Engineer: The target is Regulatory protein MunI from Candidatus Roizmanbacteria, possibly a single domain of it.

Target sequence: MKYKHTYGRLGKEISRIRKAKDISQDNLAVNCNIDRSYLSEIEEGKANPSLKILCNIADGLNIQISQLFINI

Starting nanobody sequence: QVQLVESGGGSVQAGGSLRLSCAASGSTSSIKTMAWFRQAPGKGREGVAVIGRKTNYADAVKGRFTISQDNAKNTLYLQMNSLKPEDTAMYYCAADIFTITGTYAYELDLYNYWGQGTQVTVSS

Folding the sequences together gives this model.
Amino acid sequence: MKYKHTYGRLGKEISRIRKAKDISQDNLAVNCNIDRSYLSEIEEGKANPSLKILCNIADGLNIQISQLFINI
Amino acid sequence: QVQLVESGGGSVQAGGSLRLSCAASGSTSSIKTMAWFRQAPGKGREGVAVIGRKTNYADAVKGRFTISQDNAKNTLYLQMNSLKPEDTAMYYCAADIFTITGTYAYELDLYNYWGQGTQVTVSS
């Protein structure tokens, strides 16, 4: 898959920030209006989330979206 | 939206004291974590003290600096005693609407709200 390592690094950063702020996957998924299973796939780098979904995740983590890409 | 404005910086001789203030305005009831960071000339920004679920200090300032807050005035304070030349830096107030746990509380990228900074200069 052409972008596999990029999605993997993105998912790890989402997971890192979520855990650092003591936010459960359930709570973040509810705030982003997505299934928790889909959020889990995103964090594992197995999903291909849209920019809209990533913006919602950044809002739910209270960060600027650029922070999701700082380690890519 | 939260706005943070620092004040109280200045120049002092080594051994002196300063008290920094950080006034928060806007949606301040949502704030769960506040912190002081500092940046010395030519160095990266580093954590100094954090107040949230519990209070933590960087090793370099333990016993000399005290972080506190007045929730009625939405103001964060940093009392700095026994100041040393190595404490010379721009001091920044930071805040977030989530509790930030453990050593993560010293990571810059986790704070969404920042003040402009106030300069502290300690001469020998």
């Amino acid at each position: 898959m052409k972008y596999k390592h990029t999605y993997g690094r993105l998912g790890k950063e989402i997971s890192r920030i979520r855990k650092a702020k003591d936010i459960s996957q359930d709570n973040l998924a509810v705030n982003c209006n997505i299934d928790r299973s889909y959020l889990s796939e995103i964090e594992e780098g197995k999903a291909n989330p849209s920019l809209k979904i990533l913006c919602n995740i950044a809002d739910g983590l209270n960060i600027q979206i650029s922070q999701l890409f700082i380690n890519i | 939206q939260v706005q943070l404005v620092e004040s109280g910086g200045g120049s002092v001789q080594a051994g002196g004291s300063l008290r920094l203030s950080c006034a928060a305005s806007g949606s301040t009831s949502s704030i769960k974590t506040m912190a002081w960071f500092r940046q010395a000339p030519g160095k990266g920004r580093e954590g100094v003290a954090v107040i949230g679920r519990k209070t933590n200090y960087a090793d370099a300032v333990k016993g000399r600096f005290t972080i506190s807050q007045d929730n009625a005035k939405n103001t964060l304070y940093l009392q700095m005693n026994s100041l040393k030349p190595e404490d010379t830096a721009m001091y920044y107030c930071a805040a977030d609407i989530f509790t930030i746990t453990g050593t993560y509380a010293y990571e810059l990228d986790l704070y969404n709200y920042w003040g402009q900074g106030t300069q502290v200069t300690v001469s020998s």

Analyst: All structures and binding effects discussed here come from computation, not from measurement.

Engineer: Numbering sequentially along each chain, the first round is F98L in the nanobody's CDR3. How does it fare?

Analyst: It ranks lower than the starting design, which remains the reference, the best design so far. F98 rests against the target's K21, I23, G60, L61 and N62. With leucine, the model cannot place the binder reliably, so there are no new contacts to compare. A broad aromatic ring probably covers this patch in a way the smaller leucine cannot.

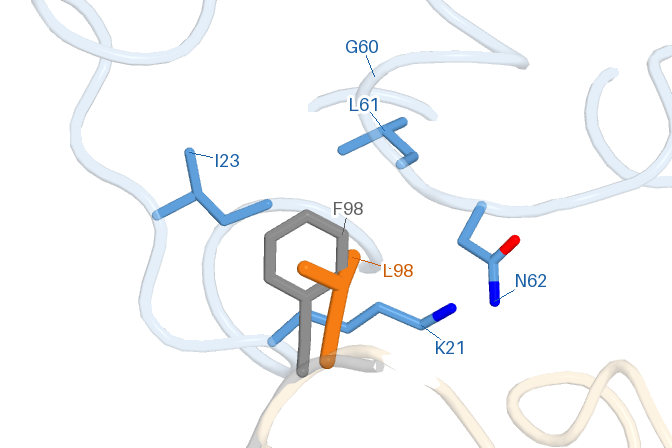
F98L beside the target's K21, I23, G60, L61 and N62, with the old side chain gray, the new one orange and target residues blue. Each close-up shows one of several predicted models, with close polar atoms joined by dashes; the text counts only contacts that most of the models share.

Engineer: What about D109L, further along CDR3?

Analyst: That edit is predicted to be advantageous, and it becomes the reference. The aspartate forms a salt bridge with the target's R16 but also sits near the like charge of its E13. Leucine gives up both and lies against the target's Q67 and I70. Relief from repulsion and the new nonpolar contact together seem to outweigh the lost bridge.

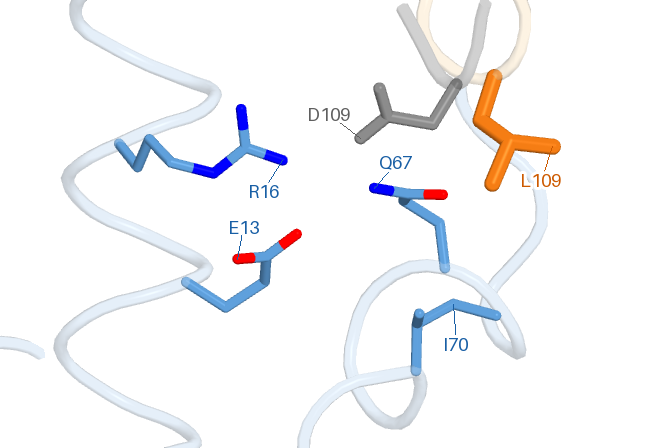
D109L with the target's E13, R16, Q67 and I70.

Engineer: With L109 in place, what does I97T do in the same loop?

Analyst: The calculation disfavors it, so I97 stays. Isoleucine leans on the target's N62, whereas threonine hydrogen-bonds to it. A new hydrogen bond need not be a gain, since both partners must give up water to form it. Here the nonpolar contact appears to be worth more.

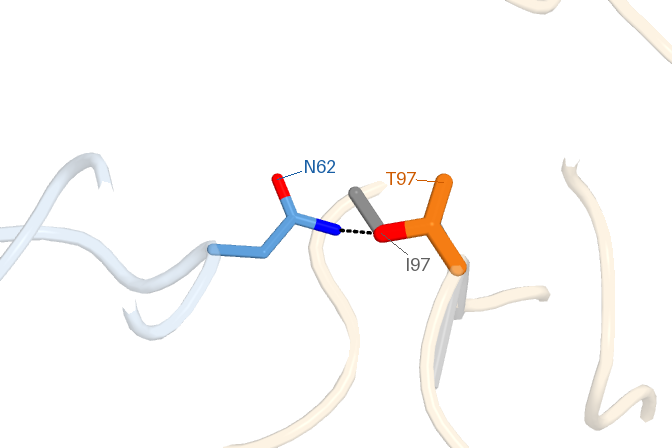
I97T next to the target's N62.

Engineer: And I100Y, also in CDR3?

Analyst: By the model, that variant is far less likely to bind, and it is dropped. In the reference, I100 touches the target's K21. The tyrosine version yields no dependable bound arrangement. Its larger ring may crowd the interface or shift the loop, but the contacts cannot settle which.

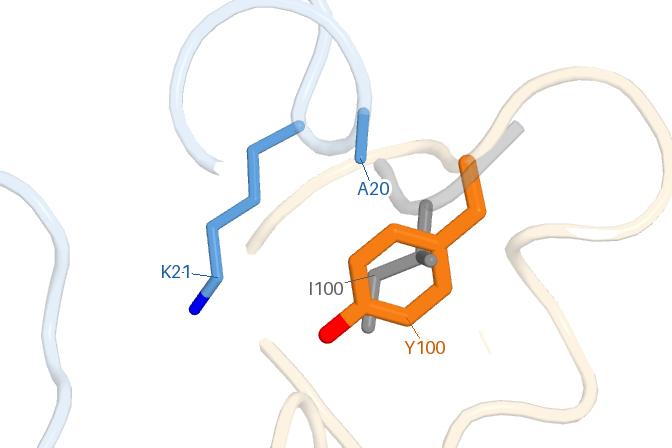
I100Y near the target's A20 and K21.

Engineer: Back at binder position 97, how does I97S compare?

Analyst: It ranks lower, leaving the reference unchanged. Like threonine, serine swaps isoleucine's close contact with the target's N62 for a hydrogen bond. The binder's N112 also loses its hydrogen bond to the target's Q64. Both hydroxyl replacements suggest that hydrophobic bulk matters at this position.

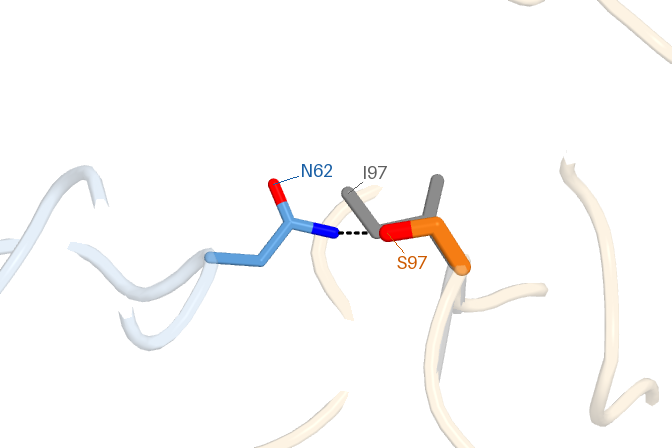
I97S alongside the target's N62.

Engineer: What happens with T99G in CDR3?

Analyst: The variant is predicted to bind more weakly, so threonine is kept. Either residue only grazes the target's A20, K21 and D22, so the contacts do not explain the result. Glycine allows more backbone freedom, which could loosen the stretch between the binder's F98 and I100.

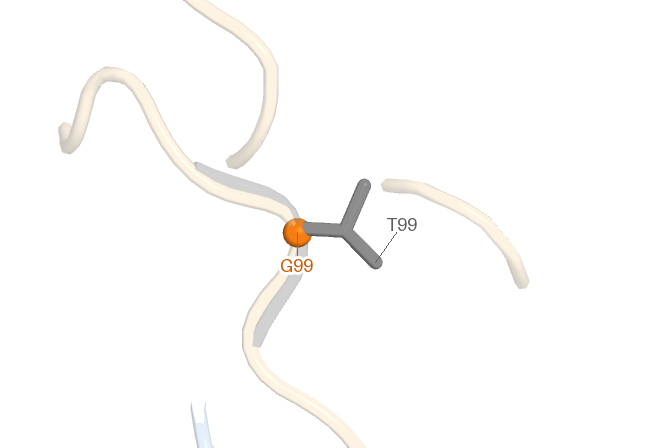
T99G, with no target residue near enough to be drawn.

Engineer: Position 109 of the binder now holds leucine. What does L109V bring?

Analyst: It is favored by the calculation, and V109 goes into the reference. Valine keeps leucine's contacts with the target's Q67 and I70, and its backbone now hydrogen-bonds to Q67. The shorter side chain plausibly lets the main chain settle closer while still offering a nonpolar surface.

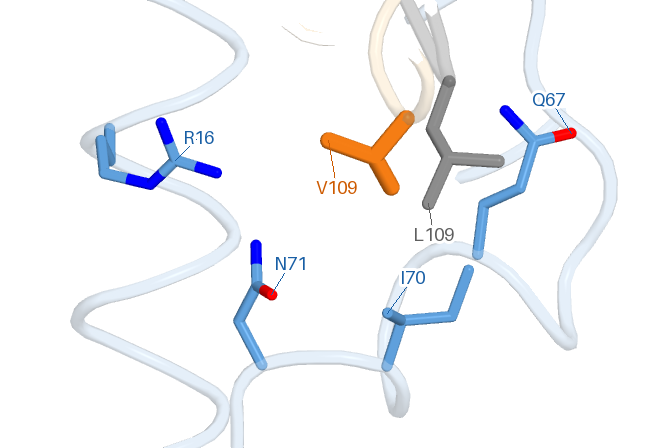
L109V among the target's R16, Q67, I70 and N71.

Engineer: How does I97T behave on this V109 background?

Analyst: Here it is predicted to be strongly damaging, and I97 is retained. Threonine again trades nonpolar contact with the target's N62 for a hydrogen bond. Elsewhere, the binder's V109 loses its backbone bond to the target's Q67, and its Y104 leaves the target's R16, although its L110 gains contact with the target's K21. Isoleucine may therefore help position the rest of the loop.

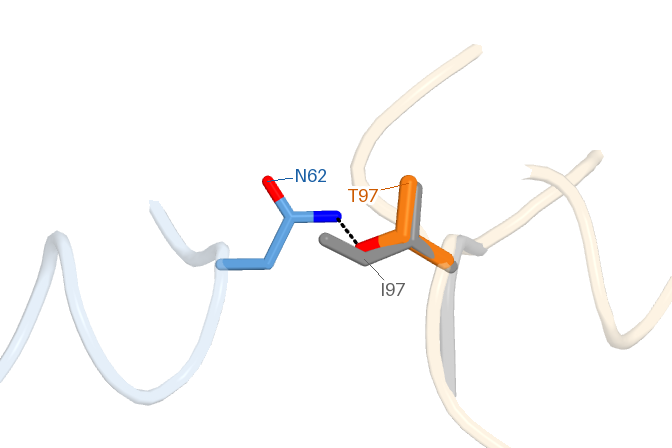
I97T in the V109 design, with the target's N62.

Engineer: What about N112H, toward the end of CDR3?

Analyst: It ranks far lower and is not carried forward. N112 sits against the target's N62 and hydrogen-bonds to both N62 and Q64. Histidine still touches N62 but makes neither bond. The binder's V109 also loses its bond to the target's Q67 and its contact with I70, while the binder's L110 picks up contact with the target's K21. The ring apparently cannot reproduce the amide's hydrogen-bonding geometry.

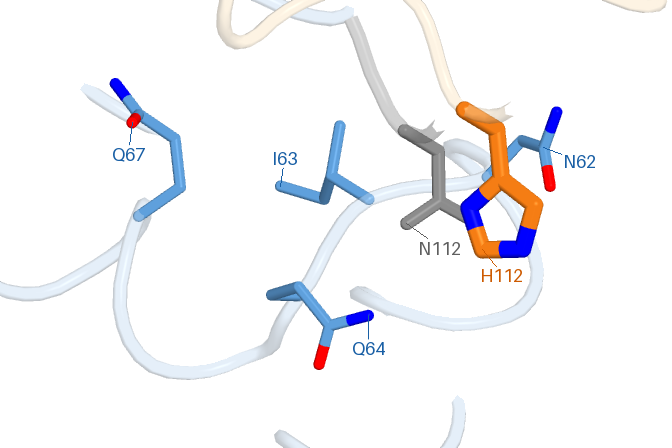
N112H with the target's N62, I63, Q64 and Q67.

Engineer: How does the model treat Y104R, in the middle of the loop?

Analyst: As less likely to bind, so tyrosine stays. Y104 lies against the target's R16 and A20, and arginine keeps only the A20 contact. The binder's L110 gains contact with A20, but its T101 loses a hydrogen bond to that residue's backbone. A positive charge may be unwelcome so near the target's R16.

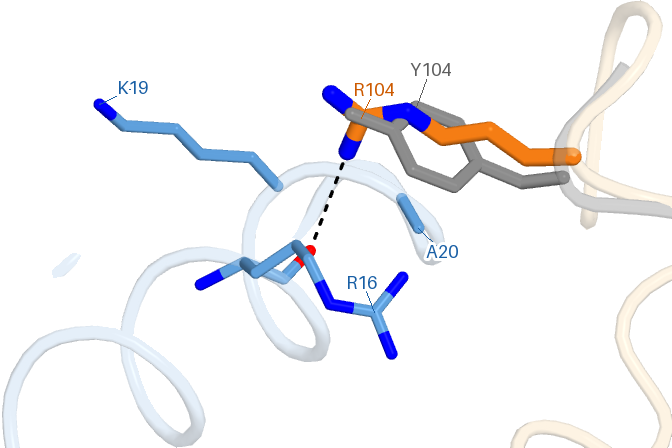
Y104R near the target's R16, K19 and A20.

Engineer: Returning to binder position 98, what does F98I do?

Analyst: It is strongly disfavored, and the reference holds. Phenylalanine here contacts the target's K21, I23, L61 and N62, while the isoleucine variant has no trustworthy docked position. Leucine and isoleucine are both hydrophobic, so that property alone seems insufficient. The ring's size and flat shape are the likely requirements.

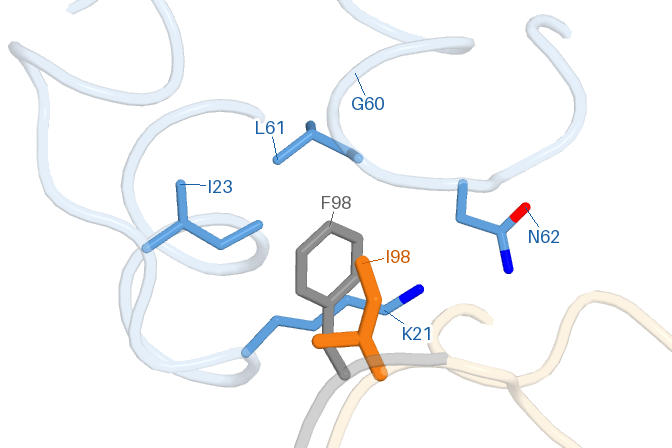
F98I beside the target's K21, I23, G60, L61 and N62.

Engineer: And T101L in CDR3?

Analyst: That variant is predicted to bind more tightly and becomes the reference. T101 hydrogen-bonds to the backbone of the target's A20 through both its main chain and its side chain. Leucine keeps the main-chain bond and replaces the hydroxyl's with close contact against the target's A20 and D22. The binder's Y104 loses contact with the target's R16. The added surface coverage appears to repay both losses.

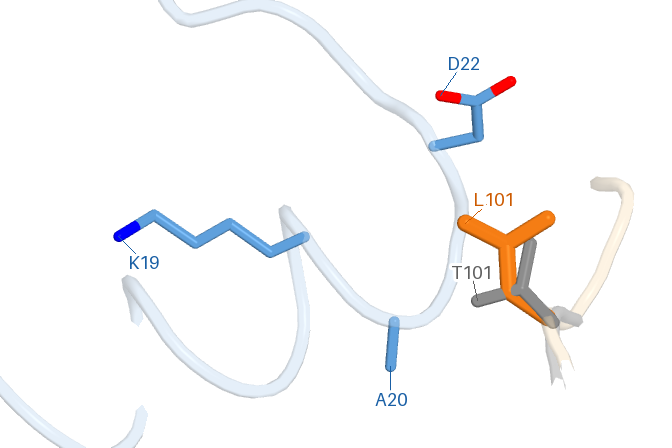
T101L with the target's K19, A20 and D22.

Engineer: With L101 and V109 in the binder, how does N112K fare?

Analyst: It is predicted to be severely damaging, so N112 remains. Lysine touches the target's N62 but forfeits the hydrogen bonds to N62 and Q64. As with histidine, the binder's V109 loses its Q67 bond and I70 contact on the target, while L110 gains contact with the target's K21. A long, charged chain seems a poor substitute for a compact amide.

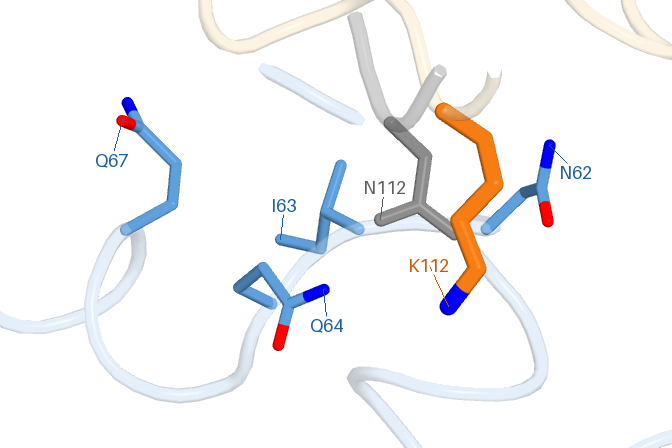
N112K among the target's N62, I63, Q64 and Q67.

Engineer: What about D96S, near the start of CDR3?

Analyst: It ranks much lower and is set aside. D96 forms a salt bridge with the target's K21 and a hydrogen bond with its N62. With serine, the model finds no convincing binding mode. Serine is shorter and uncharged, so it probably cannot maintain the link between these two parts of the target.

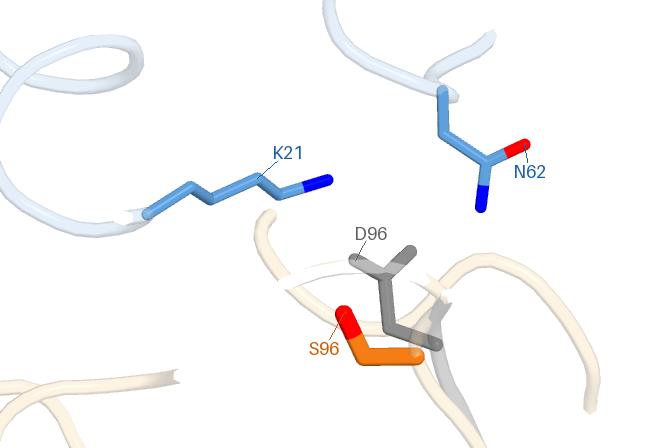
D96S laid onto the reference's pose, with the target's K21 and N62.

Engineer: What does T99S do in the binder?

Analyst: By the model, it makes binding much less likely, so T99 is kept. Serine, like threonine, only skims the target's A20, K21 and D22, and the binder's L110 gains contact with the target's K21. These contacts do not account for such a large drop. Glycine and serine both lack threonine's branching, which may help shape the loop.

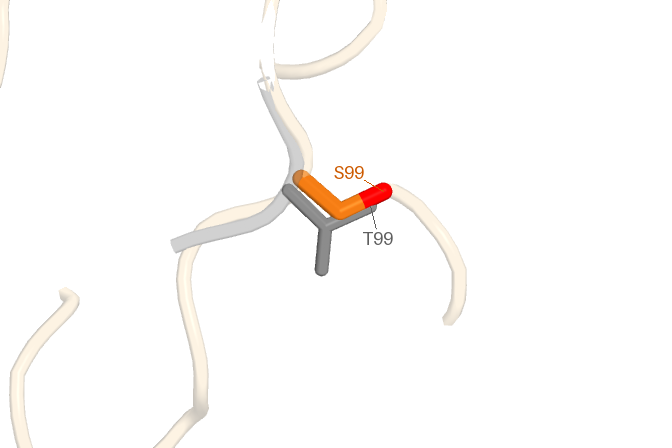
T99S, with no target residue within drawing range.

Engineer: And N112D in the binder?

Analyst: The calculation heavily disfavors it, and the reference stands. Aspartate stays against the target's N62 but loses the hydrogen bonds to N62 and Q64. Again the binder's V109 gives up its Q67 bond and I70 contact on the target, as L110 gains contact with the target's K21. Aspartate is nearly asparagine's shape, so size alone is an unlikely explanation. All three replacements suggest that this site needs a compact, neutral amide that can both donate and accept hydrogen bonds.

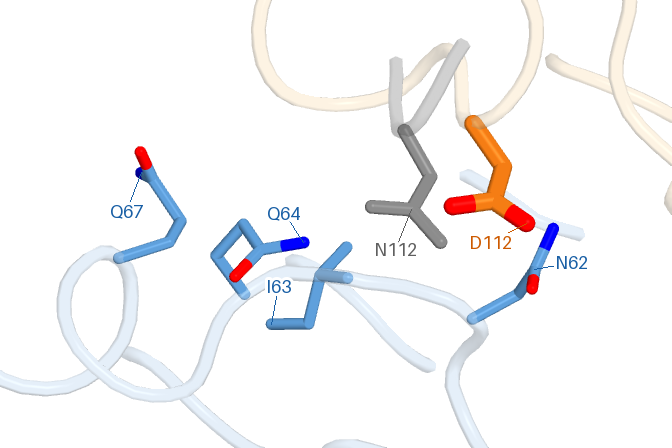
N112D next to the target's N62, I63, Q64 and Q67.

Engineer: Which design comes out best overall?

Analyst: The one carrying T101L/D109V, with valine reached by way of leucine. It ranks far higher than the start, and its interface is predicted with confidence.

Final nanobody sequence: QVQLVESGGGSVQAGGSLRLSCAASGSTSSIKTMAWFRQAPGKGREGVAVIGRKTNYADAVKGRFTISQDNAKNTLYLQMNSLKPEDTAMYYCAADIFTILGTYAYELVLYNYWGQGTQVTVSS

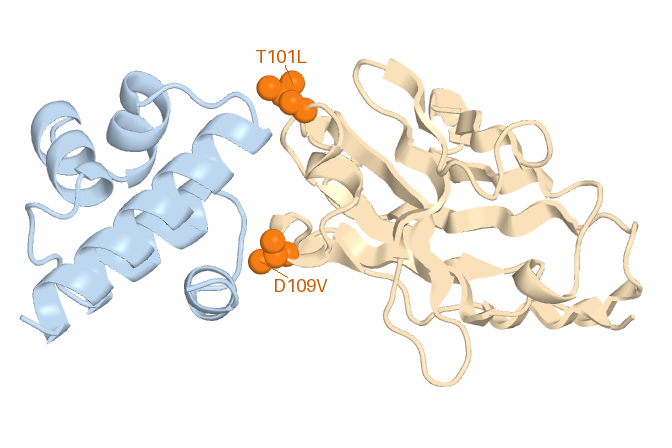
The whole final complex, with the target pale blue, the binder pale orange and the changed side chains, L101 and V109, as orange spheres.

Engineer: So what does this target want from a binder?

Analyst: The predictions favor a CDR3 anchored around the target's K21 and N62. On the binder, that means an acidic D96 linking them, a hydrophobic I97 against N62, and an aromatic F98 reaching across to the target's I23 and L61. The amide of N112 bonds to the target's N62 and Q64.

Around that core, the model prefers leucine at binder position 101, against the target's A20 and D22, and valine at 109, against its Q67 and I70. Both also make backbone hydrogen bonds. The binder's Y104 touches the target's A20, E107 pairs with its R16, L110 contacts its I17 and K21, and Y113 bonds to its N62, though those last three positions are untested.

In the binder, the calculation argues against serine at 96, small hydroxyl residues at 97, leucine or isoleucine at 98, smaller residues at 99, tyrosine at 100, arginine at 104, aspartate at 109, and histidine or charged residues at 112. It favors preserving the core and adding modest nonpolar contact at its edges.